Side-chain changes in a nanobody against protein translation factor SUI1 homolog

The target, protein translation factor SUI1 homolog: MPEVCPICGLPKELCICKTIAKEEAKIRVYLEKRTYGKMVTIVDGIEEKANPKDLAKKLKTKLACGGTYKNGRIELRGDHKRKLKKLLIDAGFPEEKIEVE

The starting nanobody, numbered sequentially rather than by an antibody scheme: DVQLVESGGGLVQAGGSLRLSCAASGFLFFFFYMYWGRQAPGKGREWVSGIDATSDTTYYADSVKGRFTISRDNAKNTLYLQMNNLKPEDTALYYCARLSSYVPGSPYWGQGTQVTVSS

This is the structural model for those sequences.
């Protein structure tokens, strides 16, 4: 492989440095109550460059729940607030950037 | 605790085959790109192969194309490297690595497993 990224050392095909959002973003996890008393867990603050649609897809798989990415926020059906902080840490997000309300 | 534990190395004659495994724990394996690298004695670290989280895209260094196959089993949190038609030049310490798709940073590397190919 002739070209590698000077920052991370990976081949350019696998390098994601140019697609990663700025590391300063705070991530907020909170609940919204919807019609008929149903709860939705919101993950807010993930910039578009960090591919939040992909993250939402993976979170839905791990939590076995419905959900979507809409209006700049990940929406996960149900009350997953307790589980979300650990899942985000296990996905590589720094604990100090995650605020659970 | 993040852990990457490689296994399956050993001594093999040229032309032979080995299958390496990398057992992952302490993180969401499904969320990460995974890689194999190697380092021969007295030489710099060289990447070997990579695979995305869903196995849709695989990458190989030119030196191993057609001989090595990377795969992963997300249900078992395990990364594999099938190495066929091994050559003495493949002798190295082989290690796996992960890289977050969402957060900047250096890859996390395992401890490695030794592969020695005799002529």
């Amino acid at each position: 492989m002739p070209e590698v990224c000077p920052i991370c050392g990976l081949p350019k095909e696998l390098c994601i440095c140019k697609t990663i959002a700025k590391e300063e973003a705070k991530i907020r996890v909170y609940l919204e109550k919807r019609t008929y008393g149903k709860m939705v867990t919101i993950v807010d603050g993930i910039e578009e460059k960090a591919n939040p649609k992909d993250l939402a897809k993976k979170l839905k798989t791990k939590l076995a729940c419905g959900g979507t990415y809409k209006n700049g926020r990940i929406e996960l059906r149900g009350d997953h607030k307790r589980k979300l902080k650990k899942l985000l840490i296990d996905a590589g997000f720094p604990e100090e950037k995650i605020e659970v309300e | 605790d993040v852990q990457l534990v490689e296994s399956g190395g050993g001594l093999v004659q040229a032309g032979g085959s080995l299958r390496l495994s990398c057992a992952a724990s302490g993180f969401l394996f499904f969320f990460f790109y995974m890689y194999w690298g190697r380092q021969a004695p007295g030489k710099g670290r060289e990447w070997v192969s990579g695979i995305d989280a869903t196995s849709d895209t695989t990458y190989y260094a030119d030196s191993v194309k057609g001989r090595f196959t990377i795969s992963r089993d997300n249900a078992k949190n395990t990364l594999y490297l099938q190495m066929n038609n091994l050559k003495p030049e493949d002798t190295a310490l082989y290690y796996c690595a992960r890289l977050s798709s969402y957060v900047p940073g250096s890859p996390y590397w395992g401890q490695g497993t030794q592969v020695t190919v005799s002529s």

All structures and binding outcomes here are computational predictions, and none has been measured.

Variant 1. The change is S to P at position 106 in CDR3, where the serine makes no stable contact with the target. Following this change, predicted binding is enhanced, and the variant becomes the template, the best design so far, on which further changes are made. The proline grazes target I7 and C8, while binder L99 loses its contact with target L10. Such light contact explains little, so the benefit may come from proline stiffening the loop.

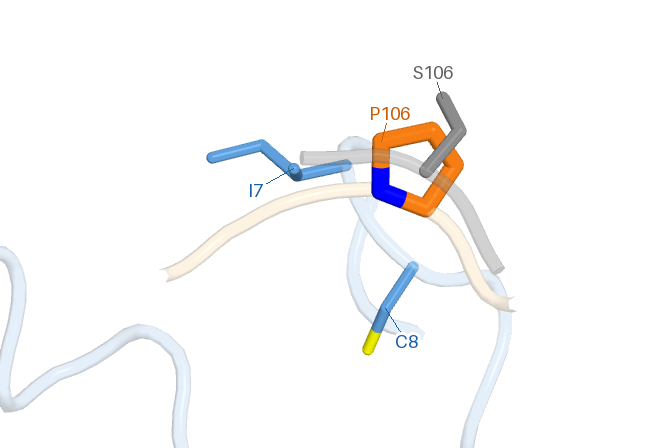
S to P at position 106 beside target I7 and C8, with the old side chain gray, the new one orange and target residues blue. In every panel, a dashed line is a polar contact in that particular model; only those that persist from model to model count as bonds in the text.

Variant 2. CDR1 takes L to V at position 28 and F to V at position 31. The leucine rests against target L87 and D90, with a backbone hydrogen bond to D90, and the phenylalanine lies against target L55, K58, L59 and A91. The pair appears detrimental to predicted binding, and the template is kept. No reliable bound structure emerges. Valine is hydrophobic but may be too short to reach these helical residues from one or both positions.

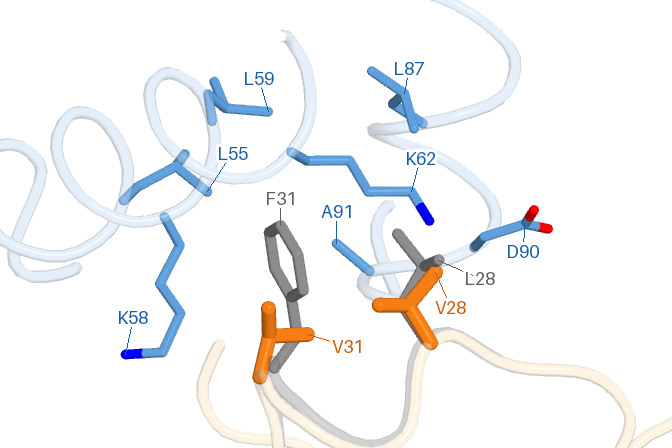
L to V at position 28 and F to V at position 31, overlaid on the template's pose near target L55, L59, L87 and A91.

Variant 3. CDR3 takes S to D at position 100 and Y to Q at position 102. The serine only brushes target I16 and A91, whereas the tyrosine hydrogen-bonds to target D54 and K58 and contacts L55 and F93. For this binder, the pair is predicted to hinder binding greatly, and it is dropped. The complex cannot be modelled with confidence. Losing the aromatic ring, placing a charge near nonpolar residues, or both could be responsible.

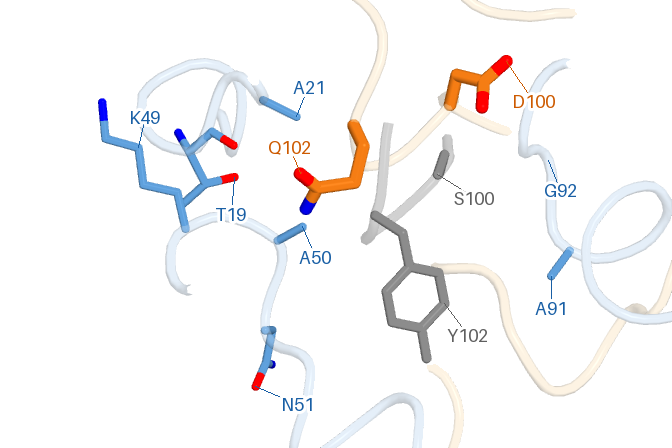
S to D at position 100 and Y to Q at position 102, overlaid on the template's pose near target A50, N51, A91 and G92.

Variant 4. The only change is F to Y at position 31, whose ring meets target L55, K58, L59 and A91. Following this change, predicted binding is sharply reduced, so the phenylalanine stays. The variant's placement on the target is uncertain. Tyrosine adds just a hydroxyl, which suggests that this largely nonpolar site lacks either the room or a hydrogen-bond partner for it.

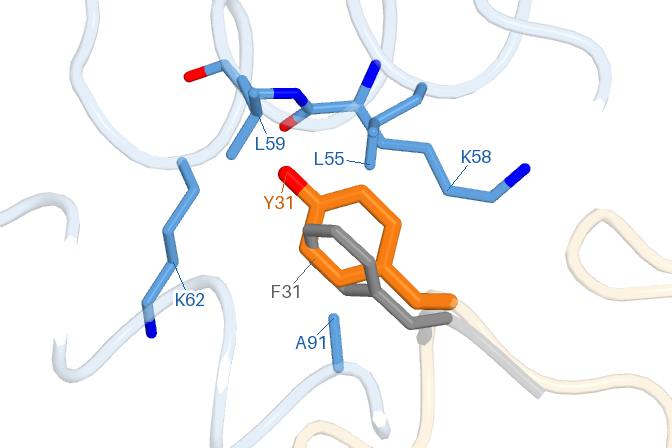
F to Y at position 31, overlaid on the template's pose among target L55, K58, L59, K62 and A91.

Variant 5. The changes are F to W at position 30 in CDR1 and Y to M at position 102. The phenylalanine leans on target K58, and the tyrosine engages target D54, L55, K58 and F93. The combination appears highly detrimental to predicted binding and is discarded. There is no dependable pose to inspect. Methionine cannot reproduce the tyrosine's hydrogen bonds, a plausible cost, although the bulkier tryptophan may also contribute.

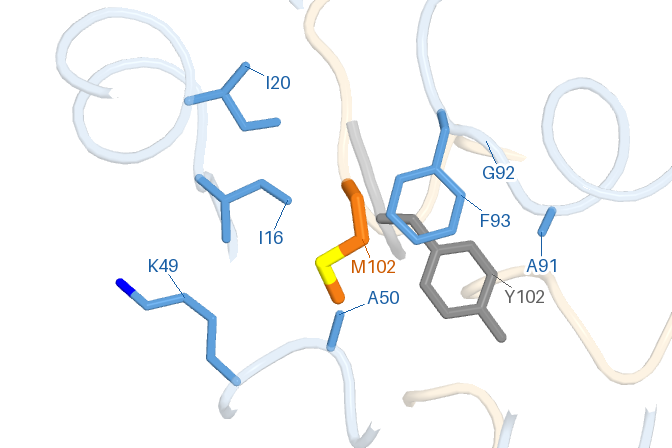
Y to M at position 102, with target I16, I20, A50 and F93.

Variant 6. F to Y at position 31 is now paired with Y to L at position 33, also in CDR1. Binder F31 sits against the target's L55 and L59 patch, and binder Y33 touches target I16. For this binder, the pair is expected to hinder binding severely, and the template stands. Again the bound arrangement is unresolved. Because the change at position 31 is very damaging alone, this variant says little about leucine at position 33.

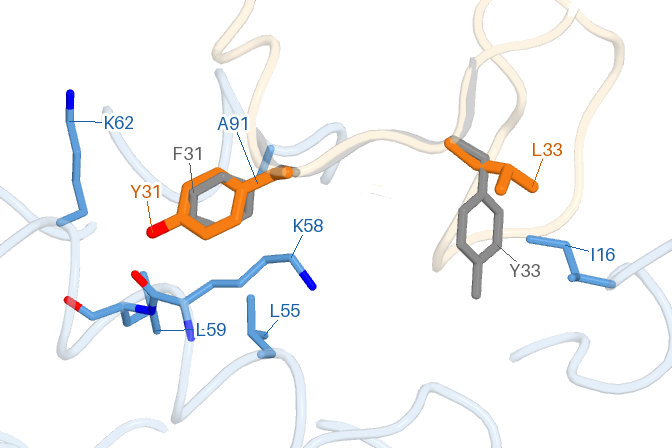
F to Y at position 31 and Y to L at position 33, overlaid on the template's pose near target I16, L55, K58 and L59.

Variant 7. The changes are F to D at position 30 and V to Y at position 103 in CDR3. The phenylalanine contacts target K58, and the valine contacts target F93. Following these changes, predicted binding is enhanced, and both enter the template. Binder D30 forms a salt bridge with target K62 and a backbone hydrogen bond to K58, while binder Y103 spreads across target E23, F93 and P94. Binder L28 and Y102 also gain packing against target A91 and D54, respectively. An acid suits the lysines and a larger ring covers more surface, so either change may supply the gain.

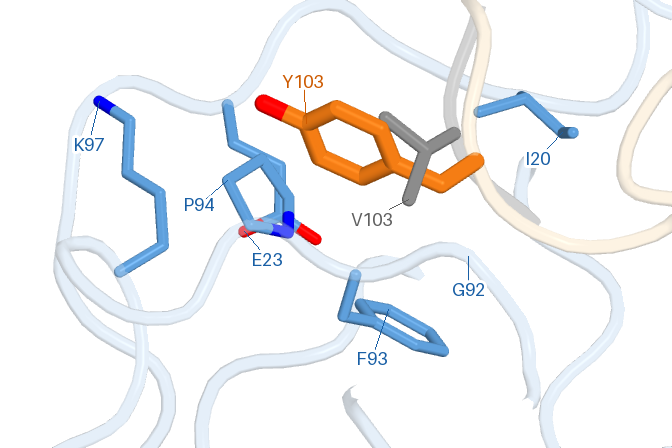
V to Y at position 103, with target E23, F93, P94 and K97.

Variant 8. The change is P to V at position 104 in CDR3, where the proline lies against target I20. It appears inconsequential for predicted binding, and the template keeps proline. Valine retains the contact with target I20 and adds C17. One small nonpolar side chain seems to serve about as well as the other here.

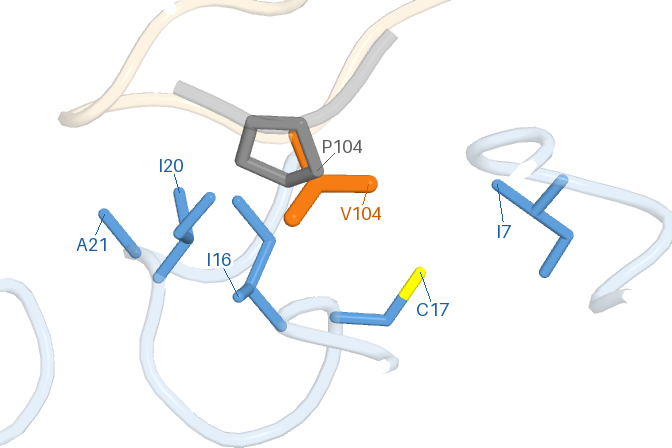
P to V at position 104, with target I16, C17 and I20.

Variant 9. The changes are F to W at position 32 in CDR1 and P to E at position 104. The phenylalanine covers target A91 and G92, and the proline meets target I20. For this binder, the pair is predicted to hinder binding greatly, and neither is kept. No trustworthy pose is obtained. Tryptophan may crowd the target backbone, or glutamate may be poorly suited to the nonpolar spot that accepts valine.

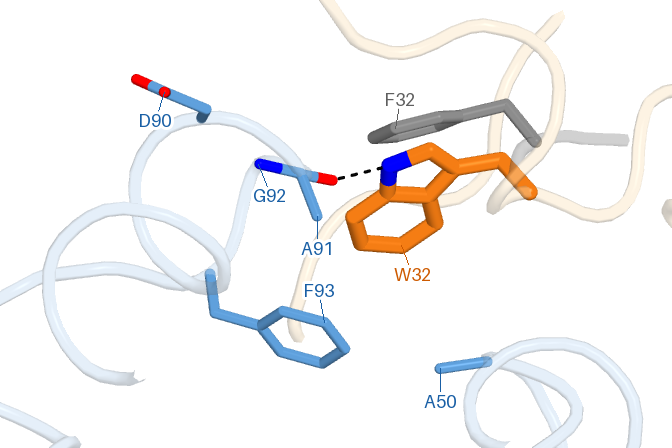
F to W at position 32, with target D90, A91, G92 and F93.

Variant 10. CDR1 takes F to S at position 27 and D to L at position 30. The phenylalanine only skims target D90, while the aspartate pairs with target K62 and hydrogen-bonds through its backbone to K58. Following these changes, computed binding is greatly reduced, and the template is retained. The serine makes no lasting contact. The leucine keeps the backbone bond and rests on target K58, but cannot form the salt bridge. Binder L28 loses its backbone bond to target D90 and its contact with A91, and binder F31 loses target K62. Either change may therefore unsettle the surrounding loop.

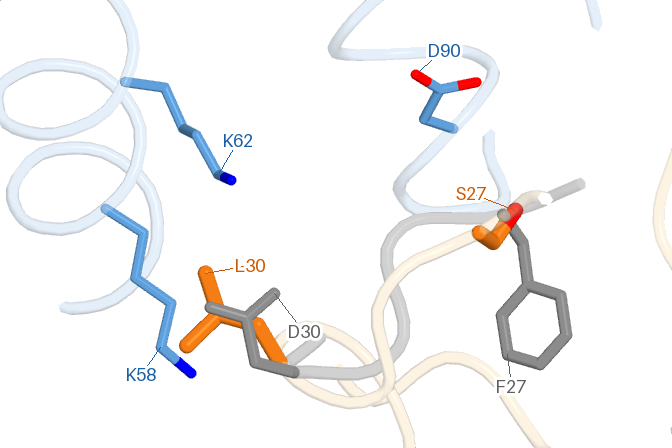
F to S at position 27 and D to L at position 30, with target K58, K62 and D90.

Variant 11. The changes are L to H at position 28 and F to Y at position 31. In the template, the leucine contacts target L87, D90 and A91, and the phenylalanine contacts target L55, K58, K62 and A91. The pair appears strongly detrimental to predicted binding and is set aside. The histidine touches only target D90, without the backbone bond, and the tyrosine trades target L55 and K62 for D90. Binder D30 loses its bonds to both target lysines. The more polar side chains seem to draw CDR1 off the hydrophobic patch, and new contacts by binder Y35 and Y102 do not compensate.

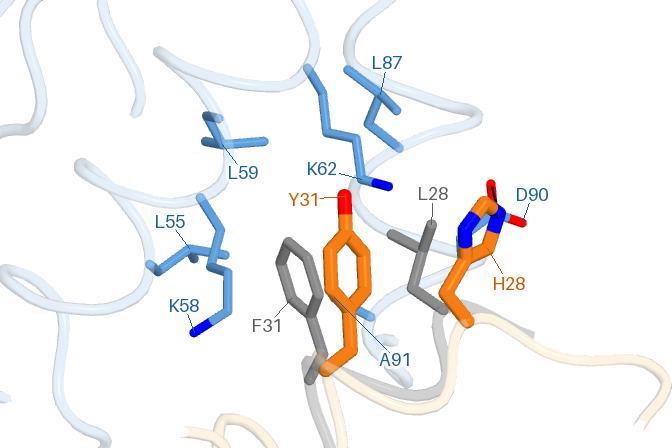
L to H at position 28 and F to Y at position 31, with target L55, K58, L87, D90 and A91.

Variant 12. CDR2 takes A to D at position 53 and T to N at position 54. The alanine just reaches target K58, and the threonine has no consistent contact. For this binder, the pair is predicted to help binding, and the variant becomes the template. Binder D53 forms a salt bridge with target K58, binder N54 brushes the same lysine, and binder F31 regains target L59. The salt bridge probably outweighs repulsion from nearby target D54, though neither change is tested alone.

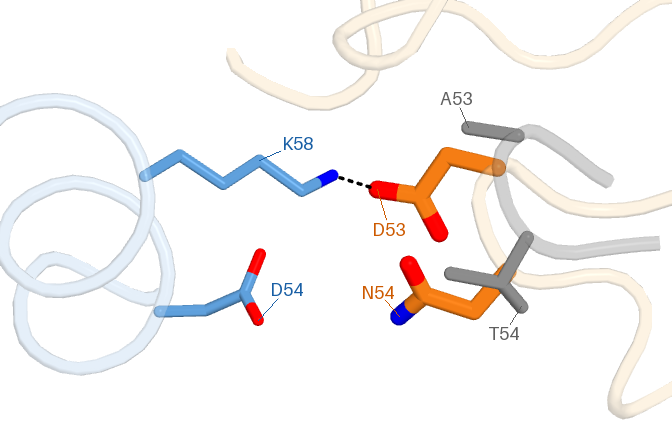
A to D at position 53 and T to N at position 54, with target D54 and K58.

Variant 13. The change is G to L at position 105 in CDR3, where the glycine lightly touches target C8 and C17. Following this change, predicted binding is reduced, so glycine stays. The leucine reaches target G92, but binder S100 loses a hydrogen bond to the backbone of target A91. Binder Y102 and P104 also lose packing against target D54 and C17, respectively. Glycine's small size or backbone freedom probably lets its neighbours settle into place.

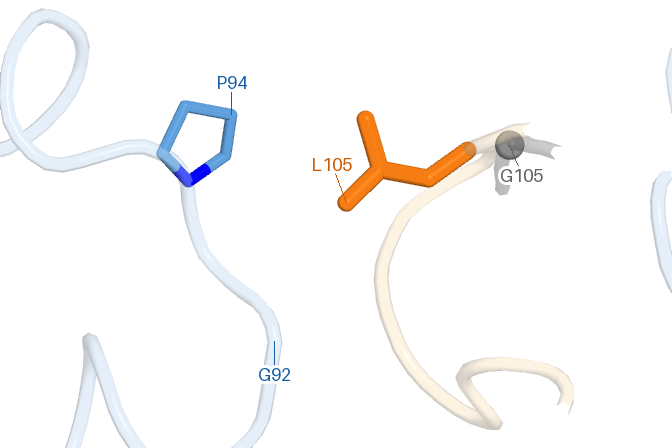
G to L at position 105, with target G92 and P94.

Variant 14. The changes are L to H at position 28 and L to W at position 99 in CDR3. Binder L28 contacts target K62, L87, D90 and A91, and binder L99 contacts target L10 and I16. The pair appears very detrimental to predicted binding and is not carried forward. The histidine hydrogen-bonds to target D90 but gives up L87 and A91, and binder F31 comes away from target L55 and L59. The tryptophan keeps its predecessor's contacts and adds target C8. The losses cluster in CDR1, which points toward the histidine without clearing the tryptophan.

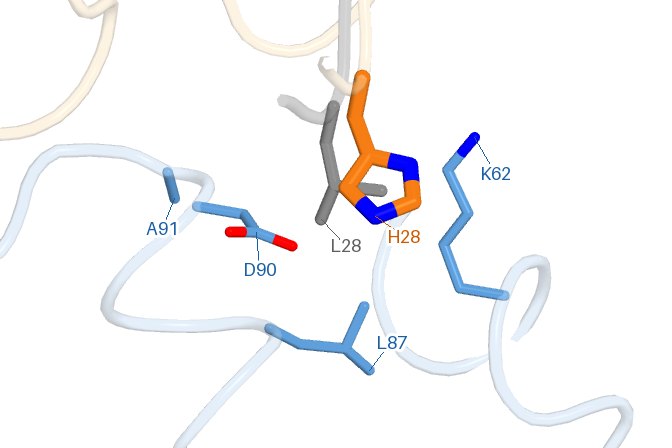
L to H at position 28, with target K62, L87, D90 and A91.

Variant 15. CDR3 takes S to R at position 100 and Y to N at position 102. The serine hydrogen-bonds to the backbone of target A91, and the tyrosine engages target D54, L55, K58 and F93. For this binder, the pair is expected to hinder binding severely, and the template is unchanged. The arginine lies against target G92 without the serine's bond, and the asparagine bonds instead to the backbone of target A50 and N51. These contacts are probably a poor exchange for the tyrosine's, although arginine's bulk may also matter.

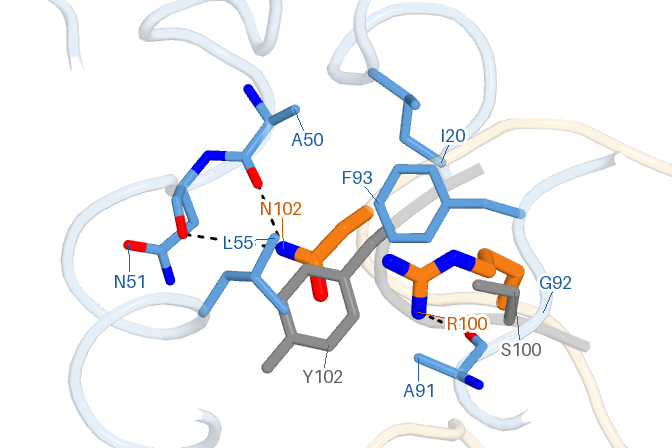
S to R at position 100 and Y to N at position 102, with target A50, N51, A91 and G92.

Variant 16. The changes are F to W at position 31 and Y to V at position 33. The phenylalanine contacts target L55, K58, L59, K62 and A91, and the tyrosine contacts target I16. Following these changes, predicted binding is reduced, and neither is adopted. Tryptophan keeps the same partners, but valine finds no steady one. Binder D30 loses its bonds to target K58 and K62, and binder L28 loses target K62. The larger ring may displace its neighbours, or the lost tyrosine contact may account for the decline.

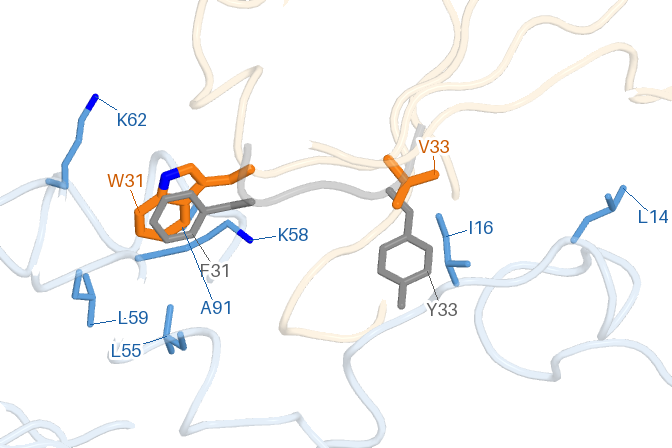
F to W at position 31 and Y to V at position 33, with target I16, L55, K58, L59 and K62.

Variant 17. The changes are Y to P at position 35 in CDR1 and G to E at position 50 in CDR2. The tyrosine rests on target L10, and the glycine has no stable contact. The pair appears beneficial to predicted binding, and both join the template. The proline makes no steady contact, and the glutamate only grazes target M1, V4, G9, L10 and P11. The pose shifts, however: binder Y33 now meets target P11 and L14, and binder F31 replaces D30 in making a backbone hydrogen bond to target K58. Binder F32 and W47 lose target G92 and P11, respectively. The new side chains' own contacts do not explain the gain, which may come from the repositioning.

Variant 17 is the best design overall, with far better predicted binding than the start and a confidently modelled interface: DVQLVESGGGLVQAGGSLRLSCAASGFLFDFFYMPWGRQAPGKGREWVSEIDDNSDTTYYADSVKGRFTISRDNAKNTLYLQMNNLKPEDTALYYCARLSSYYPGPPYWGQGTQVTVSS

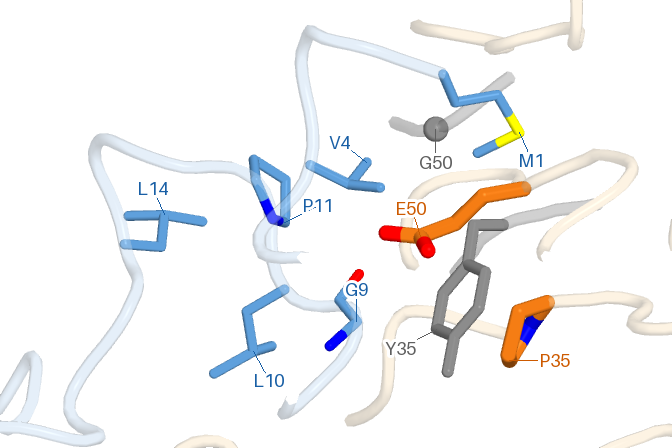
Y to P at position 35 and G to E at position 50, with target M1, V4, G9, L10, P11 and L14.



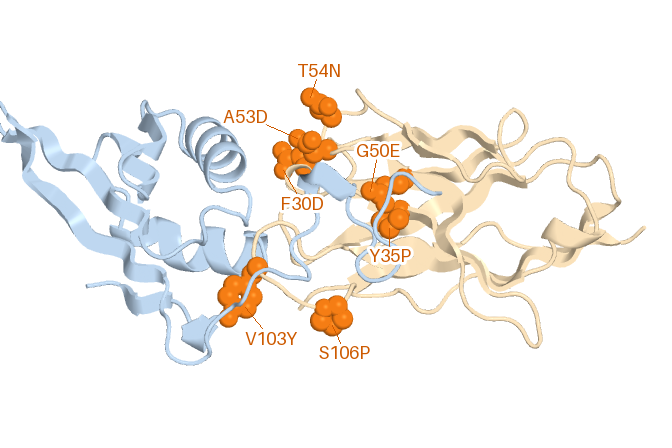
The whole final complex, with the target pale blue, the binder pale orange and side chains that differ from the start as orange spheres.

The predictions favor a binder that covers the target's nonpolar helical surface with closely fitting side chains. Phenylalanine at position 31 lies against target L55, L59 and A91, supported by leucine at position 28, which reaches target L87 and bonds to the backbone of D90. Tyrosine at position 102 combines packing against target L55 and F93 with hydrogen bonds to D54 and K58. Every variant that replaces one of these residues fares worse, although only position 31 is tested alone.

Around this core, the favored designs carry aspartates at positions 30 and 53, facing target K62 and K58, and aromatic rings at positions 32, 33 and 103. In CDR3, the predictions favor glycine at position 105 and proline at position 106, and accept proline or valine at position 104. Proline at position 35 and glutamate at position 50 are supported only as a pair, in a pose that sets binder framework residue W47 against the target's N-terminal loop.

The predictions argue most directly against a hydroxyl on the ring at position 31 and a bulky residue such as leucine at position 105. Paired changes also caution against shorter or more polar residues at position 28, nonaromatic residues at position 102 and charges at position 100. A new contact is best judged together with what the neighbouring residues lose.